Biochemist: The target is a Bacillus phosphotransferase, possibly a single domain of it: IIHRDMHLSNVIFKYNEFQGFIDFELLERNVRVFDLCYCCTSILSELYSDEELRRKWQHIISKIFEGYNKQNILMKEELQSIWYVMLSIQVIFITYFVQLKDLLKLNEEMFFWIFANKETIEELIESSVQI

The starting antibody Fv, numbered sequentially along each chain: VH: EVHLQQSGPELVKPGASVKMSCKTSGYNFDRFSMHWMKQSHGKSLEWIGGIGLIYDKITYNQKFKVRATLTVGRSSSTAYMDLRSLTSEDSAVYYCVRTGPGTGLGLAVWGAGTTVTVSS VL: DIVLTQSPGSLTVSLGQRATISCRASESLDEYPFSYVHWYQQKPGQSPKLLIYRASNLEFGIPARFNGSGSGTDFALTINPVEADDVATYFCQQSHLRRVTFGGGTKLEIK

Co-folded model of the target and the binder:
Amino acid sequence: IIHRDMHLSNVIFKYNEFQGFIDFELLERNVRVFDLCYCCTSILSELYSDEELRRKWQHIISKIFEGYNKQNILMKEELQSIWYVMLSIQVIFITYFVQLKDLLKLNEEMFFWIFANKETIEELIESSVQI
Amino acid sequence: EVHLQQSGPELVKPGASVKMSCKTSGYNFDRFSMHWMKQSHGKSLEWIGGIGLIYDKITYNQKFKVRATLTVGRSSSTAYMDLRSLTSEDSAVYYCVRTGPGTGLGLAVWGAGTTVTVSS
Amino acid sequence: DIVLTQSPGSLTVSLGQRATISCRASESLDEYPFSYVHWYQQKPGQSPKLLIYRASNLEFGIPARFNGSGSGTDFALTINPVEADDVATYFCQQSHLRRVTFGGGTKLEIK
Repeated sequence: IIHRDMHLSNVIFKYNEFQGFIDFELLERNVRVFDLCYCCTSILSELYSDEELRRKWQHIISKIFEGYNKQNILMKEELQSIWYVMLSIQVIFITYFVQLKDLLKLNEEMFFWIFANKETIEELIESSVQI
Repeated sequence: EVHLQQSGPELVKPGASVKMSCKTSGYNFDRFSMHWMKQSHGKSLEWIGGIGLIYDKITYNQKFKVRATLTVGRSSSTAYMDLRSLTSEDSAVYYCVRTGPGTGLGLAVWGAGTTVTVSS
Repeated sequence: DIVLTQSPGSLTVSLGQRATISCRASESLDEYPFSYVHWYQQKPGQSPKLLIYRASNLEFGIPARFNGSGSGTDFALTINPVEADDVATYFCQQSHLRRVTFGGGTKLEIK
């Protein structure tokens, strides 16, 4: 029922007890990385059903990061956070869908797939930002 | 503009180690991976390994993994390769090579090579 | 490891003619939407020079008479017309799944 229409400000407020005080510069970098990762995981939820679609997802996200980085250079620390931010988004949706069995299962499976594919995801990001 | 300056030739005895360098200029060192190739005289190229500088990830060709070590000096924008336990089969030219942007490990920028000669 | 087999091992052509060099892989080099084969020219005493990346993309500064084609396991480099400056050894290289191997090379000579 609830879709991936969550606004970034709502996410930050829900996690205030874990983040404590956020530096404004760090917050700005976290916001744009969060938006990119939110887009990527939303696309994955639509393409998760089989291995071929997950390979198409890999190409799509490399184009997203390539395109974004050409307009706004992503910092090394931001790039290093991407995998962790993707996992964090999945934890948010797992918690959010705790009473919706099918959506909970999907987001749990996505979490473990992203976790298992750290190397692949980082290699895709690294190659997409070489400019 | 982009330049990879490799260290000079090495003449060593069997069982020795050699550490060669690749000083870079003209690009953002931290954004590209650096790769090392071996070419024996008159033969094709062998990939030794690569080091990615965003995620600090090193990948080795299994053939070289026990004897090769890839490192970098970030402040000097220099890549290094240490090759140990040398035999006559290690006599070759060794290249450092940077990937081209968006090429999927197309090897766009090559150093001039370091010649290693292993003789008794 | 993926084996790349180049043919022929050497090739002699006349100036102005077409030269075609084949590279066959032991397994598919396709990773949607690209094929991860690259071509290099190496002259004696020099470092290899990238000509073509991802099967068919011409590297910056390389003349249009160099052309790459193919997909799956079968790839070719075509030089047309062949010029005197093209005397060299040519290598294919694959980077499928970020592992790197090279073909054995093809020497191009002019009559």

Structural biologist: All the structures and binding effects here are computed predictions rather than laboratory measurements.

Biochemist: What happens in the first trial, heavy Ile54Val/Tyr55Trp/Lys57Leu?

Structural biologist: It ranks far lower than the starting design, which remains the parent. In that parent, heavy Ile54 and Tyr55 lie against target Leu79 and Glu126, and heavy Lys57 forms salt bridges with target Glu119 and Glu123. The mutant cannot be placed reliably, so lost charge pairing and altered fit in CDR-H2 are only possible causes.

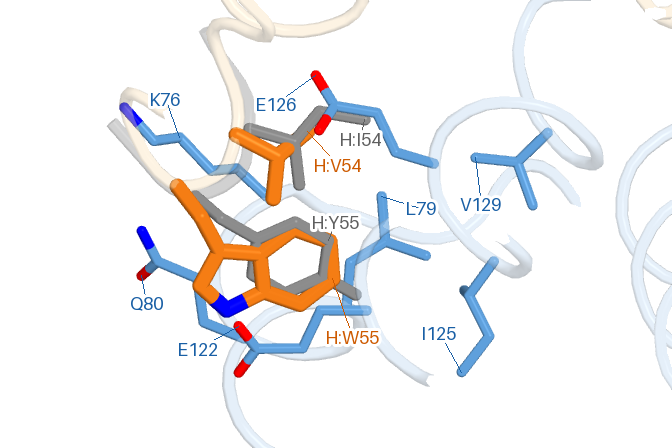
Heavy Tyr55Trp and Ile54Val with target Leu79, Gln80 and Glu126; old side chains are gray, new ones orange and target residues blue. In every panel, a dashed line is a polar contact in that particular model; a bond that most other predictions lack is treated as absent in the text.

Biochemist: And heavy Ser33Arg/Tyr55Phe/Gly104Glu?

Structural biologist: The predicted effect is positive, making this the parent. Heavy Ser33 only grazed target Gln130, whereas arginine reaches a salt bridge with target Glu126. Heavy Phe55 gives up tyrosine's hydrogen bond to the target Leu79 backbone but adds Ile125 to its packing partners. Heavy Glu104 makes no lasting contact. Charge pairing and hydrophobic packing could both contribute.

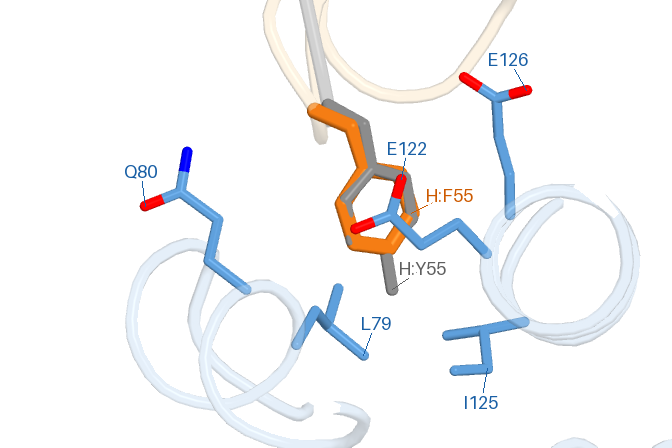
Heavy Tyr55Phe with target Leu79, Gln80, Glu122, Ile125 and Glu126.

Biochemist: What about heavy Asp56Tyr/Gly102Ile?

Structural biologist: That is a poorer predicted binder, so the parent stays. Heavy Asp56 formed a salt bridge with target Lys76, which neutral tyrosine merely brushes. Heavy Ile102 loses glycine's backbone hydrogen bond to target Gln130, and heavy Arg31 loses contacts nearby. Any of these losses could matter.

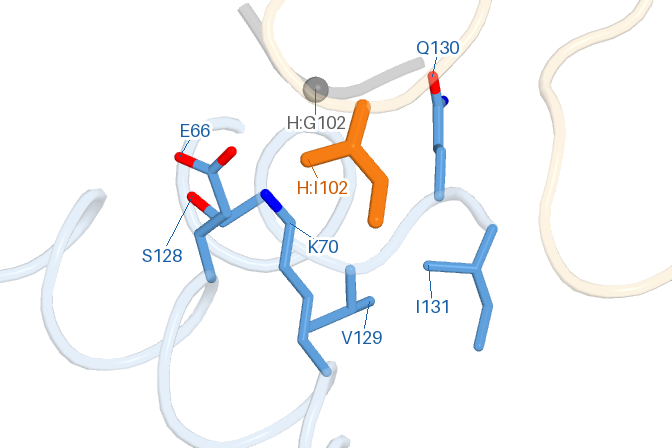
Heavy Gly102Ile with target Ser128, Val129 and Gln130, the old binder overlaid on the new pose.

Biochemist: How does heavy Gly102Arg/Thr103Ile fare?

Structural biologist: It ranks lower and is dropped. Heavy Arg102 trades the backbone bond to target Gln130 for a hydrogen bond to Ser62 and a salt bridge with Glu66, but sits near the target's positive Lys63. Heavy position 103 makes no stable contact either way. Repulsion and the lost bond may outweigh the gains.

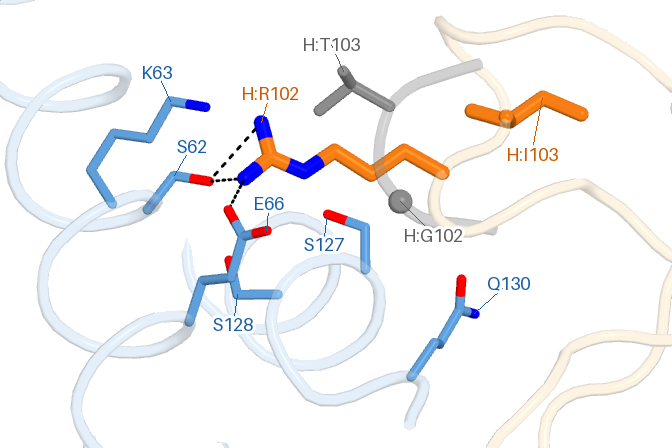
Heavy Gly102Arg and Thr103Ile with target Ser62, Lys63, Glu66 and Gln130.

Biochemist: What does light Glu31Asn/Tyr32Leu do?

Structural biologist: It is predicted to boost binding and becomes the parent. The mutated residues explain little: light Asn31 just skims target Arg55, and light Leu32 loses tyrosine's packing on Arg55 and Lys56. The benefit may be indirect, since light Phe34 now meets target Leu124, while light Leu97 packs against target Glu119 and bonds to Glu123 through its backbone.

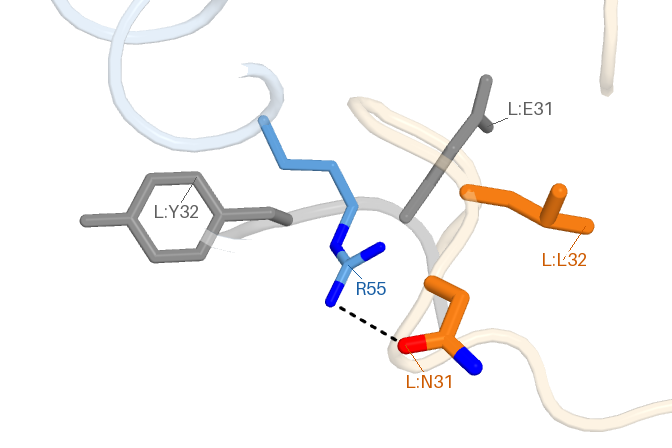
Light Tyr32Leu and Glu31Asn with target Arg55, the old binder overlaid on the new pose.

Biochemist: And heavy Gly100Lys/Gly102Asn?

Structural biologist: The predicted effect is negative, and neither is kept. Heavy Lys100, like glycine, hardly reaches target Gln130. Heavy Asn102 gains a hydrogen bond to target Glu66, but the new contacts of light Phe34 and Leu97 disappear. Replacing flexible glycines may shift how the antibody sits.

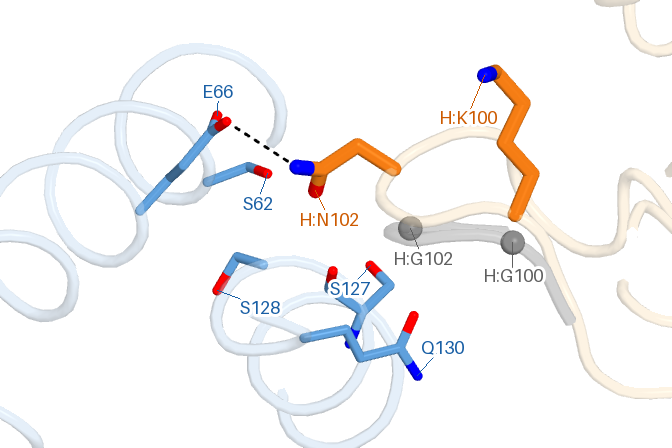
Heavy Gly102Asn and Gly100Lys with target Glu66, Ser127 and Gln130.

Biochemist: What comes of heavy Ile54Tyr/Thr103His?

Structural biologist: It is a much poorer predicted binder, so the parent stands. Heavy Ile54 nestled against target Leu79 and Glu126, while heavy Thr103 only brushed target Ser127. Tyrosine may be too bulky for isoleucine's place, but no trustworthy pose emerges to confirm that.

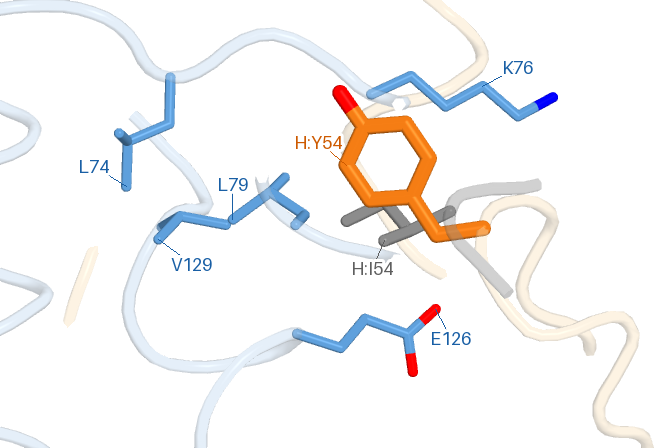
Heavy Ile54Tyr with target Lys76, Leu79, Glu126 and Val129.

Biochemist: How about heavy Arg33Asn/Leu53Thr with light Leu97Val?

Structural biologist: The combination ranks far lower and is discarded. Heavy Asn33, short and neutral, cannot keep arginine's salt bridge with target Glu126. Light Val97 loses leucine's contacts with target Glu119 and Glu123. Heavy Thr53 preserves the backbone bond to target Lys76, so the other mutations look more responsible.

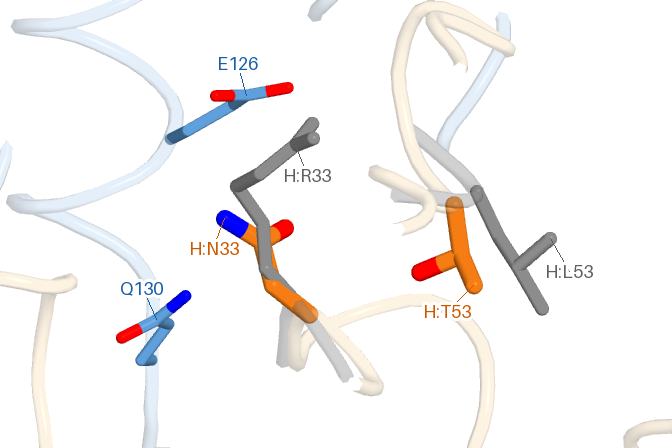
Heavy Arg33Asn and Leu53Thr with target Glu126 and Gln130.

Biochemist: And heavy Phe55Tyr/Glu104Phe with light Leu97Arg?

Structural biologist: They are predicted to diminish binding, leaving the parent in place. Heavy Tyr55 recovers its bond to the target Leu79 backbone but loses Ile125. Heavy Phe104 adds packing on target Leu124 and Ser127, while light Arg97 loses leucine's contacts despite the acidic surroundings. The losses seem to dominate.

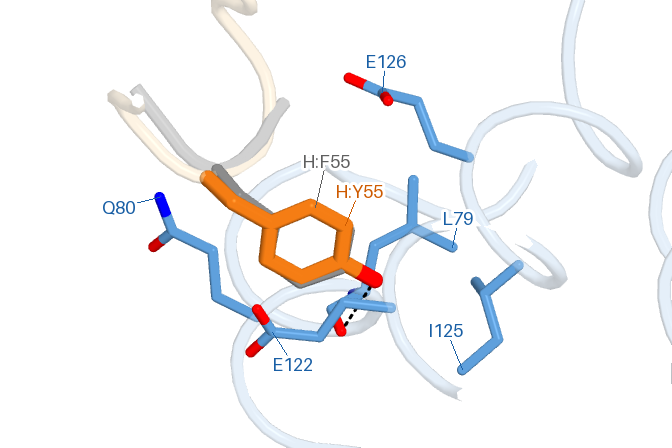
Heavy Phe55Tyr with target Leu79, Gln80, Glu122, Ile125 and Glu126.

Biochemist: What about heavy Ile54Ala with light Pro33Val/Phe34Thr/Leu97Lys?

Structural biologist: This ranks lower, so nothing carries forward. Heavy Ala54 keeps the backbone bond to target Gln80 but no longer packs against Leu79 and Glu126. Light Val33 gains packing on target Gln58, His59 and Leu124, but light Thr34 loses target Ser62 and light Lys97 loses target Glu119. The space left by alanine is one plausible cost.

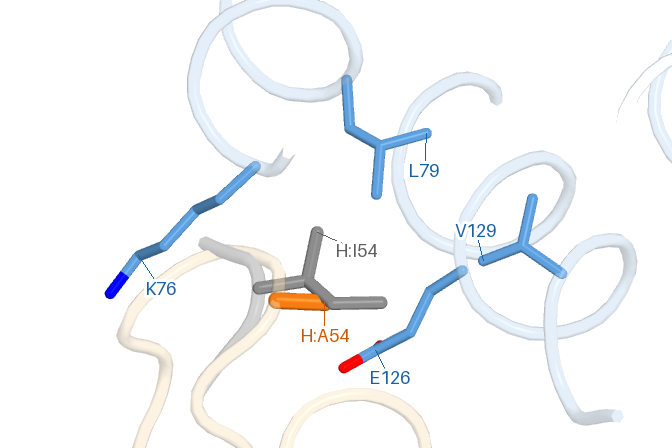
Heavy Ile54Ala with target Lys76, Leu79, Glu126 and Val129.

Biochemist: How does heavy Arg31Asn/Gly102Thr turn out?

Structural biologist: The predicted effect is strongly negative, and the parent stays. Heavy Arg31 hydrogen-bonded to target Asn69 and the backbones of Leu74 and Val129. Asparagine, probably too short to span them, only rests against Val129. Heavy position 102 has marginal contact either way, pointing to arginine's loss as the likelier cause.

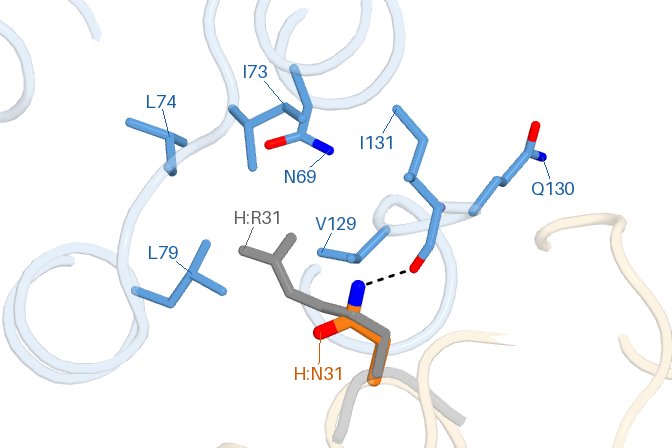
Heavy Arg31Asn with target Asn69, Leu74, Val129 and Gln130.

Biochemist: And heavy Arg31Leu with light Leu97Phe?

Structural biologist: That pair ranks far lower too and is set aside. Heavy Leu31 has no side-chain donors to replace arginine's hydrogen bonds and scarcely reaches target Val129 and Gln130. Light Phe97 swaps target Glu119 and Glu123 for Thr120, which may add to the cost.

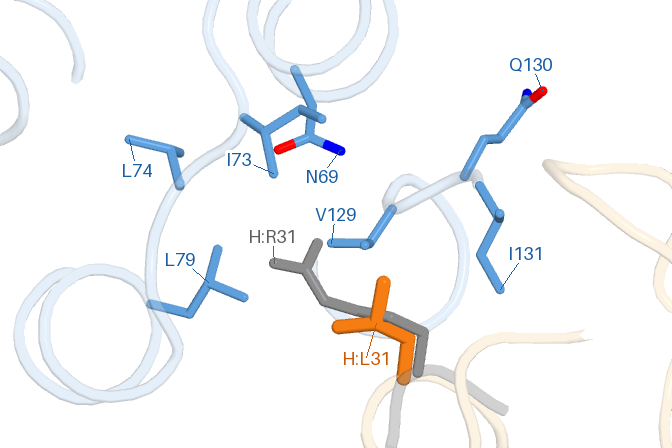
Heavy Arg31Leu with target Asn69, Leu74, Val129 and Gln130.

Biochemist: What happens with heavy Pro101Gly/Thr103Arg and light Leu32Tyr/Arg98Trp?

Structural biologist: The result is a better predicted binder and the new parent. Light Trp98 gives up arginine's salt bridges with target Glu122 and Glu126, but spreads across Glu119, Glu122, Glu123 and Glu126, hydrogen-bonding to the last. Glutamate's carbon stem can support an aromatic ring.

Heavy Arg103, where threonine hardly made contact, forms a salt bridge with target Glu123 and a hydrogen bond to Ser127. The restored light Tyr32 packs against target Lys56 and His59, while heavy position 101 remains peripheral. No single mutation can take the credit.

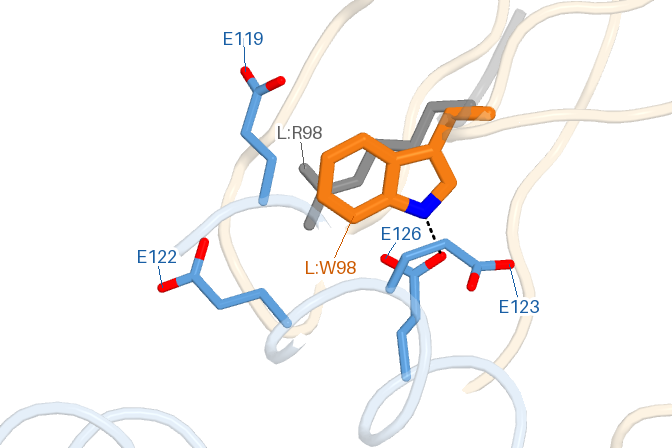
Light Arg98Trp with target Glu119, Glu122, Glu123 and Glu126.

Biochemist: What about heavy Arg31Gly/Gly100Tyr?

Structural biologist: It is predicted to diminish binding sharply, so the parent is retained. Heavy Gly31 loses the hydrogen bonds to target Asn69 and Leu74. Heavy Tyr100 finds no stable partner, and neighboring heavy Thr99 loses its bond to target Gln130. Every replacement of heavy Arg31 accompanies a large drop, suggesting an anchor, though none comes alone.

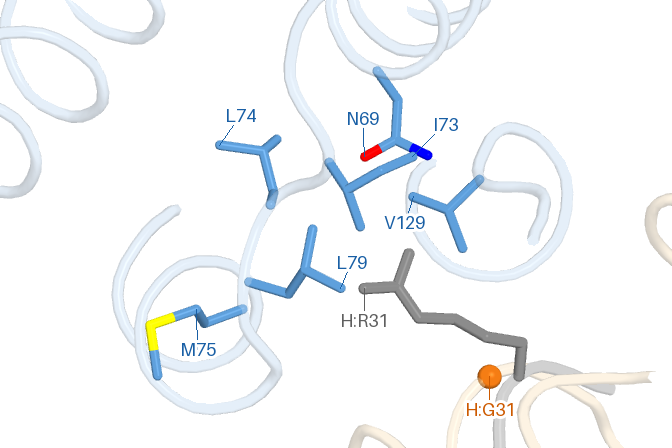
Heavy Arg31Gly with target Asn69, Leu74 and Val129.

Biochemist: And heavy Gly101Thr/Arg103His with light Asn31Tyr?

Structural biologist: It ranks about the same, and the parent stays. Heavy His103 loses the salt bridge with target Glu123 but still packs against Ser127, now with a backbone-to-backbone hydrogen bond. Heavy Thr101 and light Tyr31 make little or no contact. That salt bridge therefore appears replaceable.

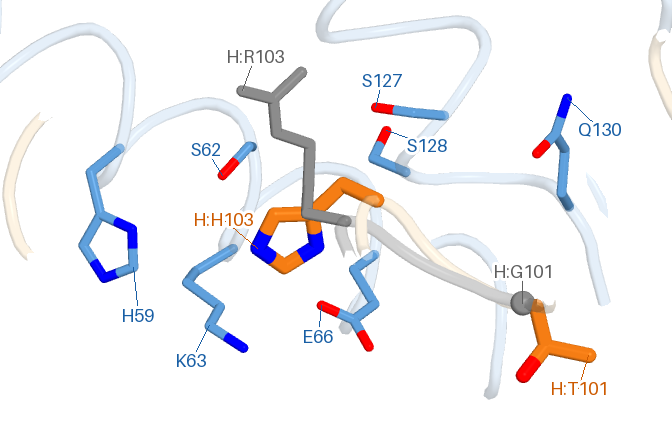
Heavy Arg103His and Gly101Thr with target Ser62, Ser127 and Gln130.

Biochemist: Which design is best overall?

Structural biologist: The current parent ranks far higher than the start, with a confidently predicted interface. It carries heavy Ser33Arg/Tyr55Phe/Pro101Gly/Thr103Arg/Gly104Glu and light Glu31Asn/Arg98Trp.

Its sequence: VH: EVHLQQSGPELVKPGASVKMSCKTSGYNFDRFRMHWMKQSHGKSLEWIGGIGLIFDKITYNQKFKVRATLTVGRSSSTAYMDLRSLTSEDSAVYYCVRTGGGRELGLAVWGAGTTVTVSS VL: DIVLTQSPGSLTVSLGQRATISCRASESLDNYPFSYVHWYQQKPGQSPKLLIYRASNLEFGIPARFNGSGSGTDFALTINPVEADDVATYFCQQSHLWRVTFGGGTKLEIK

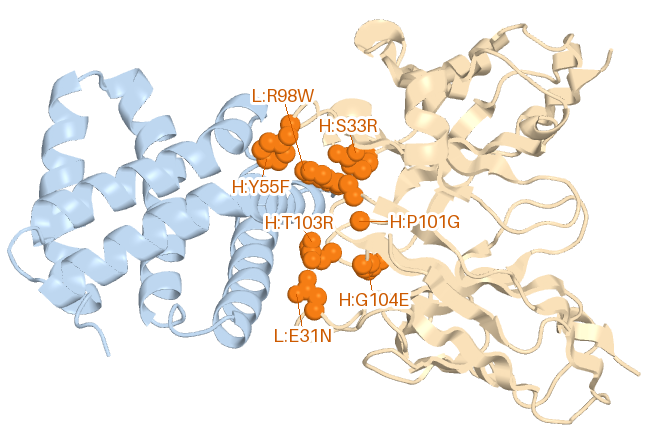
The final complex, target pale blue and binder pale orange, with side chains that differ from the start as orange spheres.

Biochemist: So what does this target want from a binder?

Structural biologist: The predictions favor a long hydrogen-bond donor, arginine, at heavy 31, reaching target Asn69 and the Leu74 backbone. They favor well-fitted hydrophobic side chains, heavy Ile54 and Phe55, against target Leu79 and the helix around Ile125. Charges should complement the target: heavy Arg33 to Glu126, heavy Lys57 to Glu119, and heavy Asp56 to Lys76.

The target's acidic helix also accommodates broad packing from light Trp98 and Leu97, and either arginine or histidine at heavy 103 beside target Ser127. Although mutations always come in groups, the pattern argues against replacing heavy Arg31 or Arg33, resizing heavy Ile54, or adding side chains to heavy Gly100 and Gly102.